# Swapping side chains on a minibinder for a DUF5648 protein

The binder covers a patch of short helices, strands and loops on a DUF5648 domain-containing protein from *Stereum hirsutum*, where aromatic rings lie among small polar side chains and exposed backbone. All structures and outcomes here are computed, and none has been checked by experiment.

Target sequence: MQGDIFCDPESAFTAFYRAYNGPTVDHFYTTSVTELDNAVNQLGYSAEGITRRVLTAESACPYIKSEPLYRAYSTTAFDHFYTTSESEWNNAIVNLGYNREGIAGYVYADQVCDSIPLFRTYGAAGTDYFYTANEQEYDGVVEGGFADEGIVGYILPA

Starting 92-residue minibinder: QDFKDMTPSEARASLLRAMDEAIKEGAISAQDKKDIMKSLHDDYMKDLESRLGPDGKLSPKARAKANAKFKAKLIKALKKILKKLRRKRRRQ

The predicted pose of the binder on its target:
């Protein structure tokens, strides 16, 4: 049996759902159907579909670097924040009033295996971190005044 | 800009701007802003929870009522901040 696969199999990935709460101006992302259903049915969010797919765990491929995508939530900014940087995550908790919410999924650190960028933007008017892999969405919000905060990591097409 | 014509998100943005100006002029503290926003957050979440139906879900009507109450609280807070700004400016 020859093992020449250097990318993670399809079973390693799961949908990364997006939901939005208009009144609080908050984008929420999760791989959990239970969390999504709760946000939509109990917390005033509207489902916005699948951002793309993320790994459920660190890449099994030893020559591929993957990183946890950490999540935090602020009850003062009404905002979910995601980062692969543990130092950025810690700073949000210690200095910016966020609370830890664990790991939302795993992303590639580099553009490998047909992965595409997950962009991060920030809208100060609504204190809203917005993430998308859709380039038209990204361009639109940046043109509309969101700060361009670059690429968080690389995720799989739907 | 008439307060009653605002969406909740517009009211929230206006409140944030008013609080930032009030901090700049010394009418409130940064901690006051955090406390006000946390209270608004917690009140909104408790209100949503209180409106869950027997199936554990928010109906469209319940959601609309919660959002209207949230907007009213945002506007009340905004009016309070604007009053503090006016008082501070008169003493200068």
């Amino acid at each position: 049996m020859q093992g020449d696969i250097f990318c993670d199999p399809e079973s390693a990935f799961t949908a990364f759902y997006r939901a939005y709460n208009g009144p609080t101006v908050d984008h929420f992302y999760t791989t959990s159907v239970t969390e999504l259903d709760n946000a939509v049915n109990q917390l005033g969010y509207s489902a916005e579909g699948i951002t793309r797919r993320v790994l459920t765990a660190e890449s099994a491929c030893p020559y591929i670097k993957s990183e946890p995508l950490y999540r935090a939530y602020s009850t003062t900014a009404f905002d979910h924040f995601y980062t692969t940087s543990e130092s950025e995550w810690n700073n949000a908790i210690v200095n910016l009033g966020y609370n830890r919410e664990g790991i939302a999924g795993y992303v590639y650190a580099d553009q490998v295996c047909d992965s595409i960028p997950l962009f991060r933007t920030y809208g100060a008017a609504g204190t809203d971190y917005f993430y998308t892999a859709n380039e038209q969405e990204y361009d639109g919000v940046v043109e509309g005044g969101f700060a361009d905060e670059g690429i968080v990591g690389y995720i799989l097409p739907a | 800009q008439d307060f009653k014509d605002m969406t909740p998100s517009e009211a929230r943005a206006s409140l944030l701007r008013a609080m930032d100006e009030a901090i700049k002029e010394g009418a409130i503290s940064a901690q006051d802003k955090k406390d006000i926003m946390k209270s608004l957050h917690d009140d909104y979440m408790k209100d949503l929870e209180s409106r869950l139906g027997p199936d554990g879900k928010l109906s469209p009507k319940a959601r609309a009522k919660a959002n209207a109450k949230f907007k009213a609280k945002l506007i009340k807070a905004l009016k309070k901040i604007l009053k503090k700004l006016r008082r501070k400016r008169r003493r200068q």

Binder helix 1 meets target Pro23, Thr24 and Phe78, and helix 2 covers target Tyr73, Phe78 and Leu43. The following loop runs along target Asn41 and Gln42, and helix 3 returns past target Gly44 to Pro23. Each mutant is made from, and compared with, the incumbent, meaning the best design so far.

## R12S+Y44R+G56E

What does R12S+Y44R+G56E do to the starting design? Predicted affinity is much lower, and no reliable pose emerges. Binder Arg12 normally hydrogen-bonds to target Thr127 and the backbone of Ala77 and Gly126, while binder Tyr44 rests on target Thr24. Serine is probably too short to replace arginine, though no swap is isolated here.

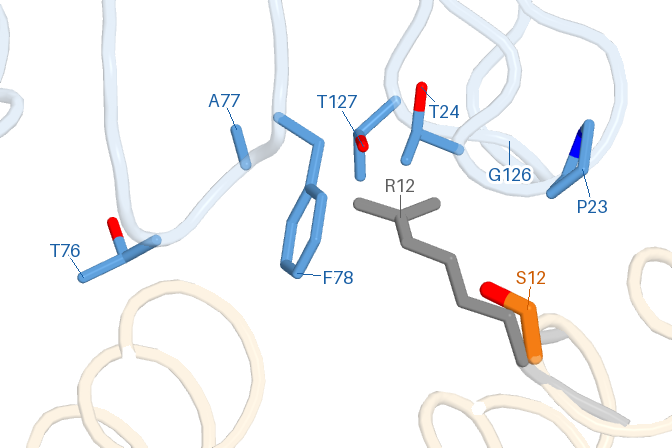
R12S overlaid on the earlier pose, with the old side chain gray, the new one orange, and target residues including Ala77, Gly126 and Thr127 blue. Here and below, any dashes link polar atoms that lie close in one sampled model; the description keeps to bonds found in a majority of the models.

## M37L+L48G+R63Y

How does M37L+L48G+R63Y fare? It is predicted to destabilize the complex severely, and the binder docks differently. Binder residue 37 leaves target Thr76 and Phe78 for target Tyr63, and binder residue 48 loses target Leu43. The binder's new Tyr63 meets target Asp8 and Ala12 instead of Gly44, Tyr45 and Ser46. Losing arginine's hydrogen bonds while putting flexible glycine in a helix may undo the original fit.

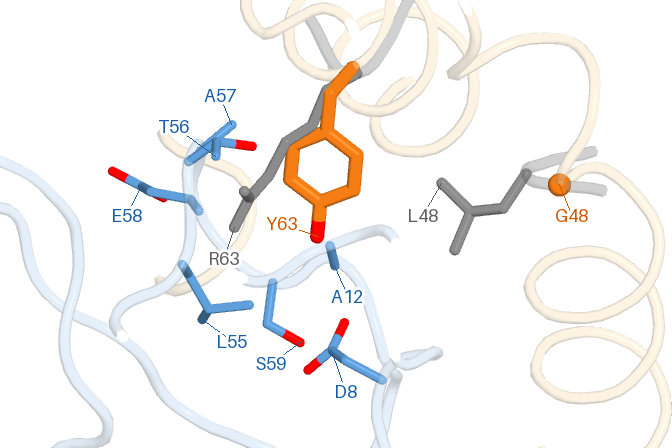
R63Y and L48G with target Asp8 and Ala12, the old binder overlaid on the new pose.

## S9A+L16I+G56E

What follows from S9A+L16I+G56E? Predicted affinity is higher, and this mutant becomes the incumbent. As before, binder residue 9 grazes target Gly22, Pro23 and Val25, and binder residue 16 grazes target Ala125 and Thr127. Binder Glu56 keeps glycine's backbone hydrogen bond to target Gln42. These contacts do not explain the gain, although alanine generally suits a helix better than serine does.

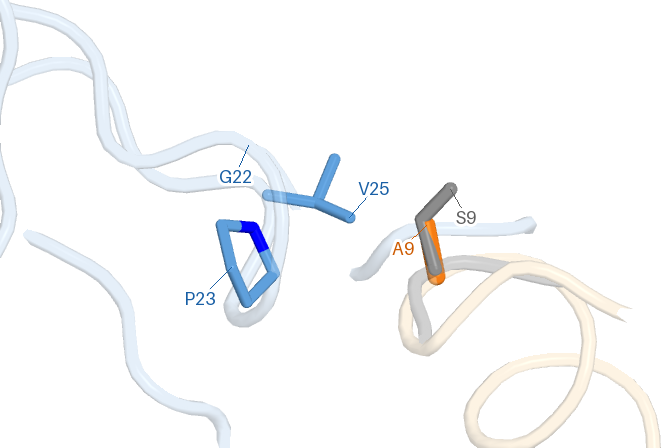
S9A beside target Gly22, Pro23 and Val25.

## M37Y+L48I+F70L

How does the complex respond to M37Y+L48I+F70L? The swaps are predicted to impair binding greatly, leaving the binder's placement uncertain. In the incumbent, Met37 and Phe70 both lean on target Phe78, and binder Leu48 meets target Leu43. The replacements remain largely hydrophobic, which suggests that shape matters too.

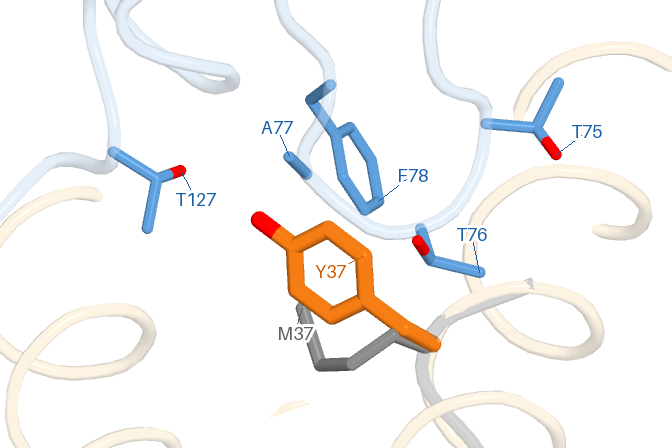
M37Y overlaid on the earlier pose, near target Thr76 and Phe78.

## A13F+H41L+M45L+L48F

What comes of A13F+H41L+M45L+L48F? Predicted affinity is far lower, with no dependable pose. Leucine cannot make the hydrogen bond from binder His41 to target Tyr73. The new phenylalanines might also crowd target Ala125 and Leu43, but this mutant cannot separate those effects.

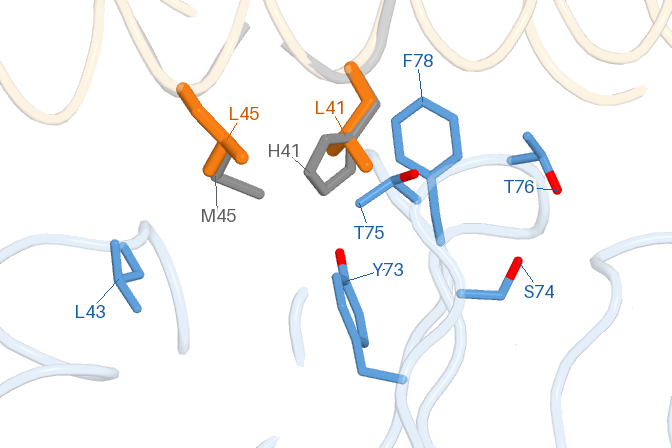
H41L and M45L overlaid on the earlier pose, with target Leu43, Tyr73 and Phe78.

## Y44M

What does Y44M change? It is predicted to impair binding. Binder Met44 still touches target Thr24 and adds Phe78, while binder Met45 settles against target Leu43. Extra contacts thus need not help, and a rigid aromatic ring may fill this space better than a flexible chain.

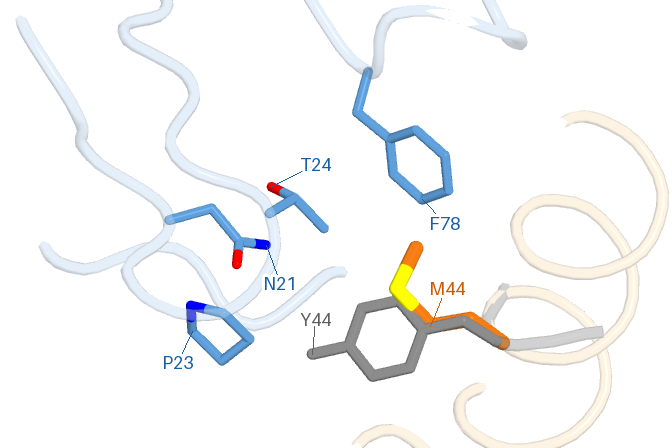
Y44M with target Asn21, Pro23, Thr24 and Phe78.

## L52F

How does L52F compare? It is predicted to destabilize the complex strongly, and the binder cannot be placed with confidence. Leu52, in the binder's loop, lies against target Gln42. A broad phenyl ring may not fit there without displacing the loop.

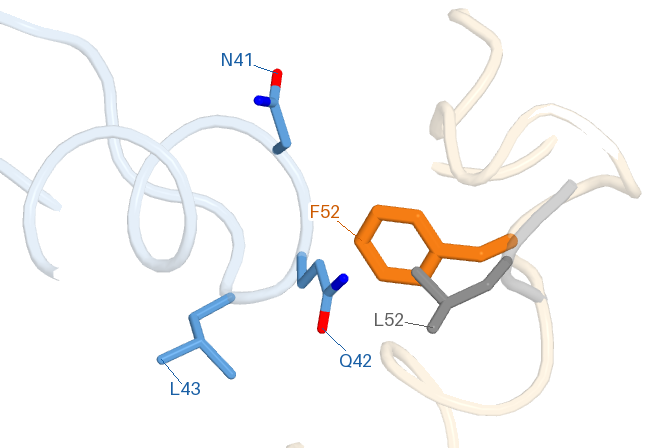
L52F overlaid on the earlier pose, beside target Asn41, Gln42 and Leu43.

## H41L

What does H41L do alone? Predicted affinity is much lower. Like histidine, binder Leu41 sits against target Tyr73, Thr75 and Phe78, but the hydrogen bond to Tyr73 disappears. New contacts from binder Lys34 to target Thr76 and binder Tyr44 to target Pro23 do not compensate. Histidine's flat, polar ring appears to supply something that hydrophobic packing cannot.

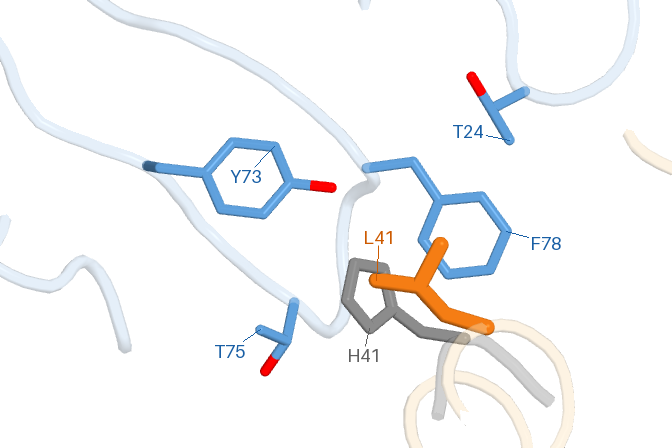
H41L among target Thr24, Tyr73, Thr75 and Phe78.

## R12K

What is the effect of R12K? It is predicted to improve binding, and the incumbent now carries it. Binder Lys12 retains the contact with target Phe78 and the hydrogen bonds to Thr127 and the backbone of Ala77 and Gly126. It also bonds to the backbone of target Thr24. Its compact, positive tip plausibly nests among the carbonyl oxygens better than arginine's broad end does.

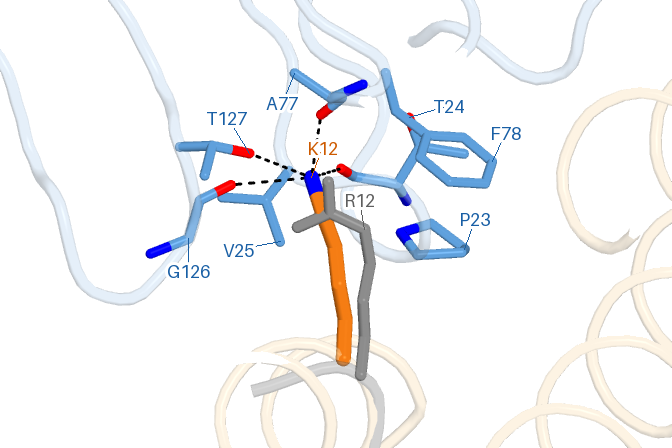
R12K with target Thr24, Ala77, Phe78, Gly126 and Thr127.

## K38E+L40F+L52V+L58Y

Where does K38E+L40F+L52V+L58Y lead? It is predicted to impair binding severely. Binder Glu38 rests on target Thr76, binder Phe40 only skims target Phe78, and binder Val52 still meets target Gln42. Binder Tyr58 gains a hydrogen bond to the backbone of target Gly44 but loses leucine's backbone-to-backbone bond with target Asn41. That pairing may anchor the loop, although any of the swaps could contribute.

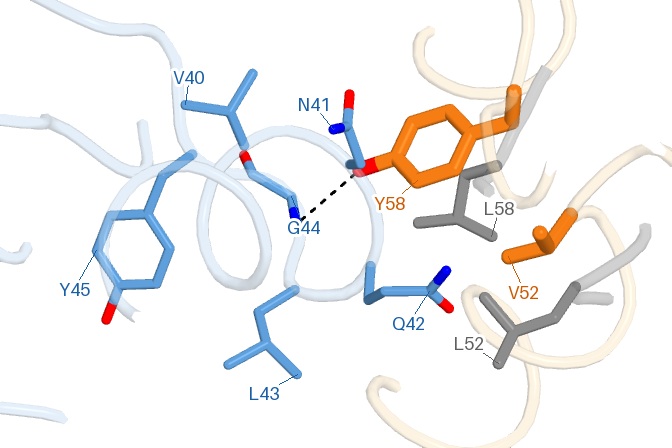
L58Y and L52V beside target Asn41, Gln42 and Gly44.

## L52T

What happens with L52T? Predicted affinity is lower. Binder Thr52 only brushes target Gln42, where leucine makes fuller contact. Together with L52F, this suggests a space suited to leucine, with threonine too small or polar and phenylalanine too bulky.

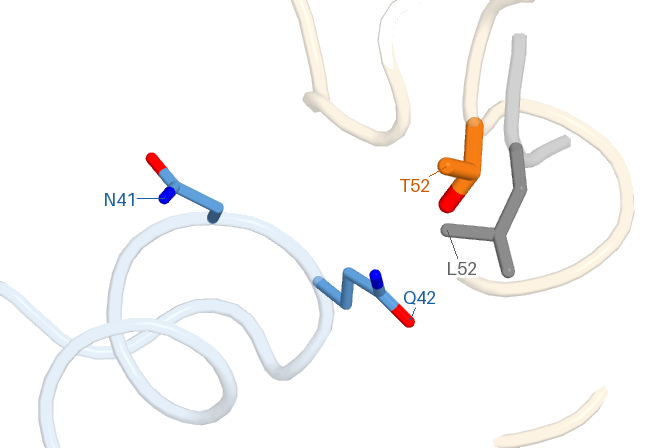
L52T next to target Asn41 and Gln42.

## P8A+K34H+L48M+E56R

How does P8A+K34H+L48M+E56R fare? It is predicted to stabilize the complex and becomes the incumbent. Binder His34 lies against target Thr76, which lysine scarcely reaches. Binder Ala8 and Met48 preserve contacts with target Pro23 and Leu43, respectively, and the backbone of binder Arg56 still bonds to target Gln42. The unchanged binder Tyr44 gains a hydrogen bond to target Asn21. The fit may be closer overall, but no single swap can take the credit.

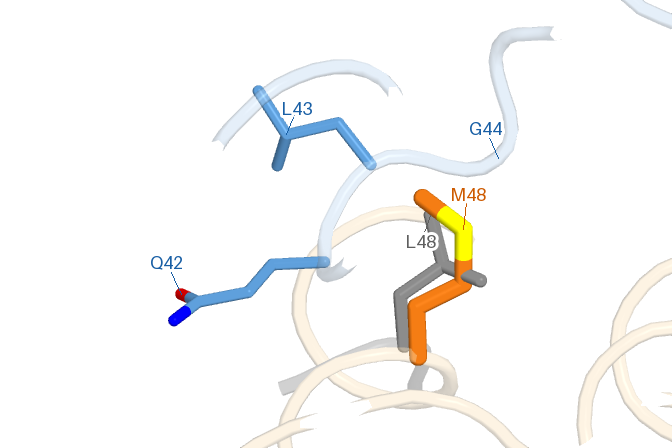
L48M with target Gln42, Leu43 and Gly44.

## K12E

What does K12E do? Predicted affinity is far lower, and no trustworthy pose remains. Binder Lys12 donates hydrogen bonds to the target backbone at Thr24, Ala77 and Gly126. Glutamate is shorter, negatively charged and unable to donate them, so it probably clashes electrostatically with the oxygens that welcome lysine or arginine.

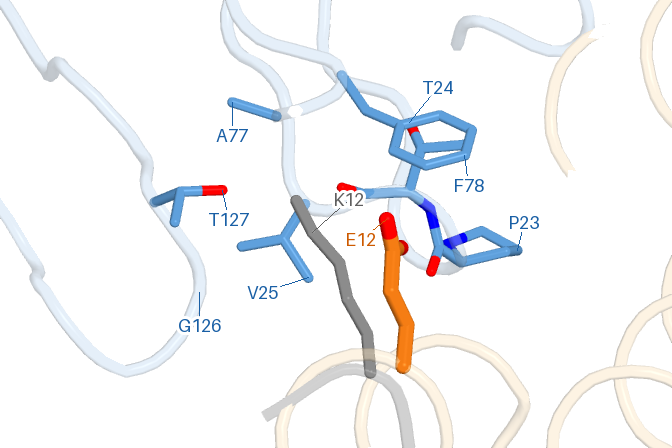
K12E overlaid on the earlier pose, with target Thr24, Ala77 and Gly126.

## R63H

How does R63H affect the complex? The swap is predicted to destabilize it. In the incumbent, Arg63 hydrogen-bonds to the backbone of target Val40 and Tyr45. Histidine keeps only the contact with target Gly44, probably because it is shorter and mostly uncharged. The bond between binder Tyr44 and target Asn21 also vanishes.

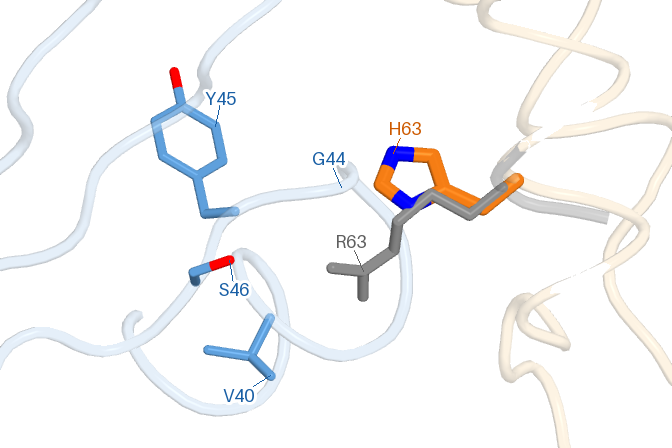
R63H near target Val40, Gly44, Tyr45 and Ser46.

## H41F+L52E+R63K+F70Y

What results from H41F+L52E+R63K+F70Y? The swaps are predicted to impair binding greatly, and the pose is unresolved. Binder Phe41 cannot hydrogen-bond to target Tyr73, and binder Glu52 brings charge to the packing site on target Gln42. Binder Lys63 has less reach than arginine, while binder Tyr70 adds a hydroxyl to the ring that covers target Pro23, Thr24 and Phe78. Any of these could be responsible.

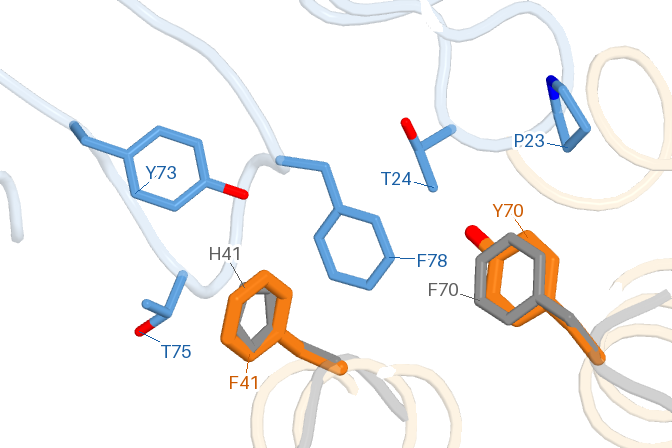
H41F and F70Y overlaid on the earlier pose, with target Pro23, Tyr73 and Phe78.

## The resulting design and the target's preferences

The best design carries P8A+S9A+R12K+L16I+K34H+L48M+G56R, with position 56 changing by way of glutamate. Its predicted affinity is much higher than the starting design's, and its interface is modelled with confidence.

Final sequence: QDFKDMTAAEAKASLIRAMDEAIKEGAISAQDKHDIMKSLHDDYMKDMESRLGPDRKLSPKARAKANAKFKAKLIKALKKILKKLRRKRRRQ

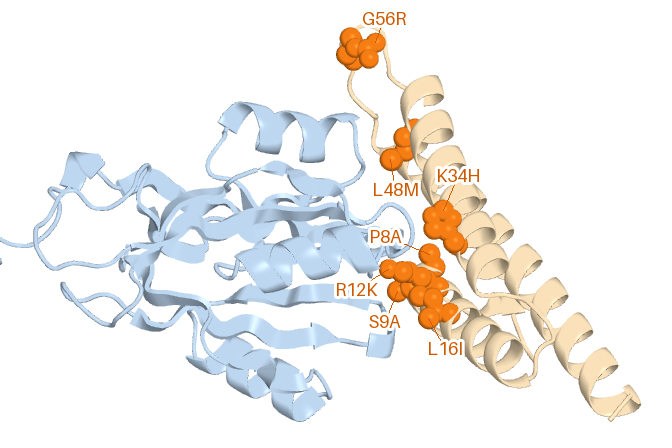
The whole final complex, with the target pale blue, the binder pale orange, and side chains that differ from the start as orange spheres.

The predictions favor long, positive hydrogen-bond donors facing the target's exposed backbone: lysine ahead of arginine at binder position 12, and arginine ahead of histidine at 63. They also favor rings that both pack and hydrogen-bond, with binder His41 at target Tyr73 and binder Tyr44 at target Asn21 and Thr24. Against target Gln42, they prefer a mid-sized hydrophobic side chain, binder Leu52.

Binder Met37 and Phe70 around target Phe78, and binder Leu58 beside target Asn41, appear worth keeping, though they change only alongside other swaps. Leucine or methionine at binder position 48 covers target Leu43. Binder position 56 bonds through its backbone and seems to accept either charge.

The predictions argue against a negative charge at binder position 12, a purely hydrophobic residue at 41, a flexible chain in place of the ring at 44, a bulky or small polar residue at 52, and a shorter reach at 63.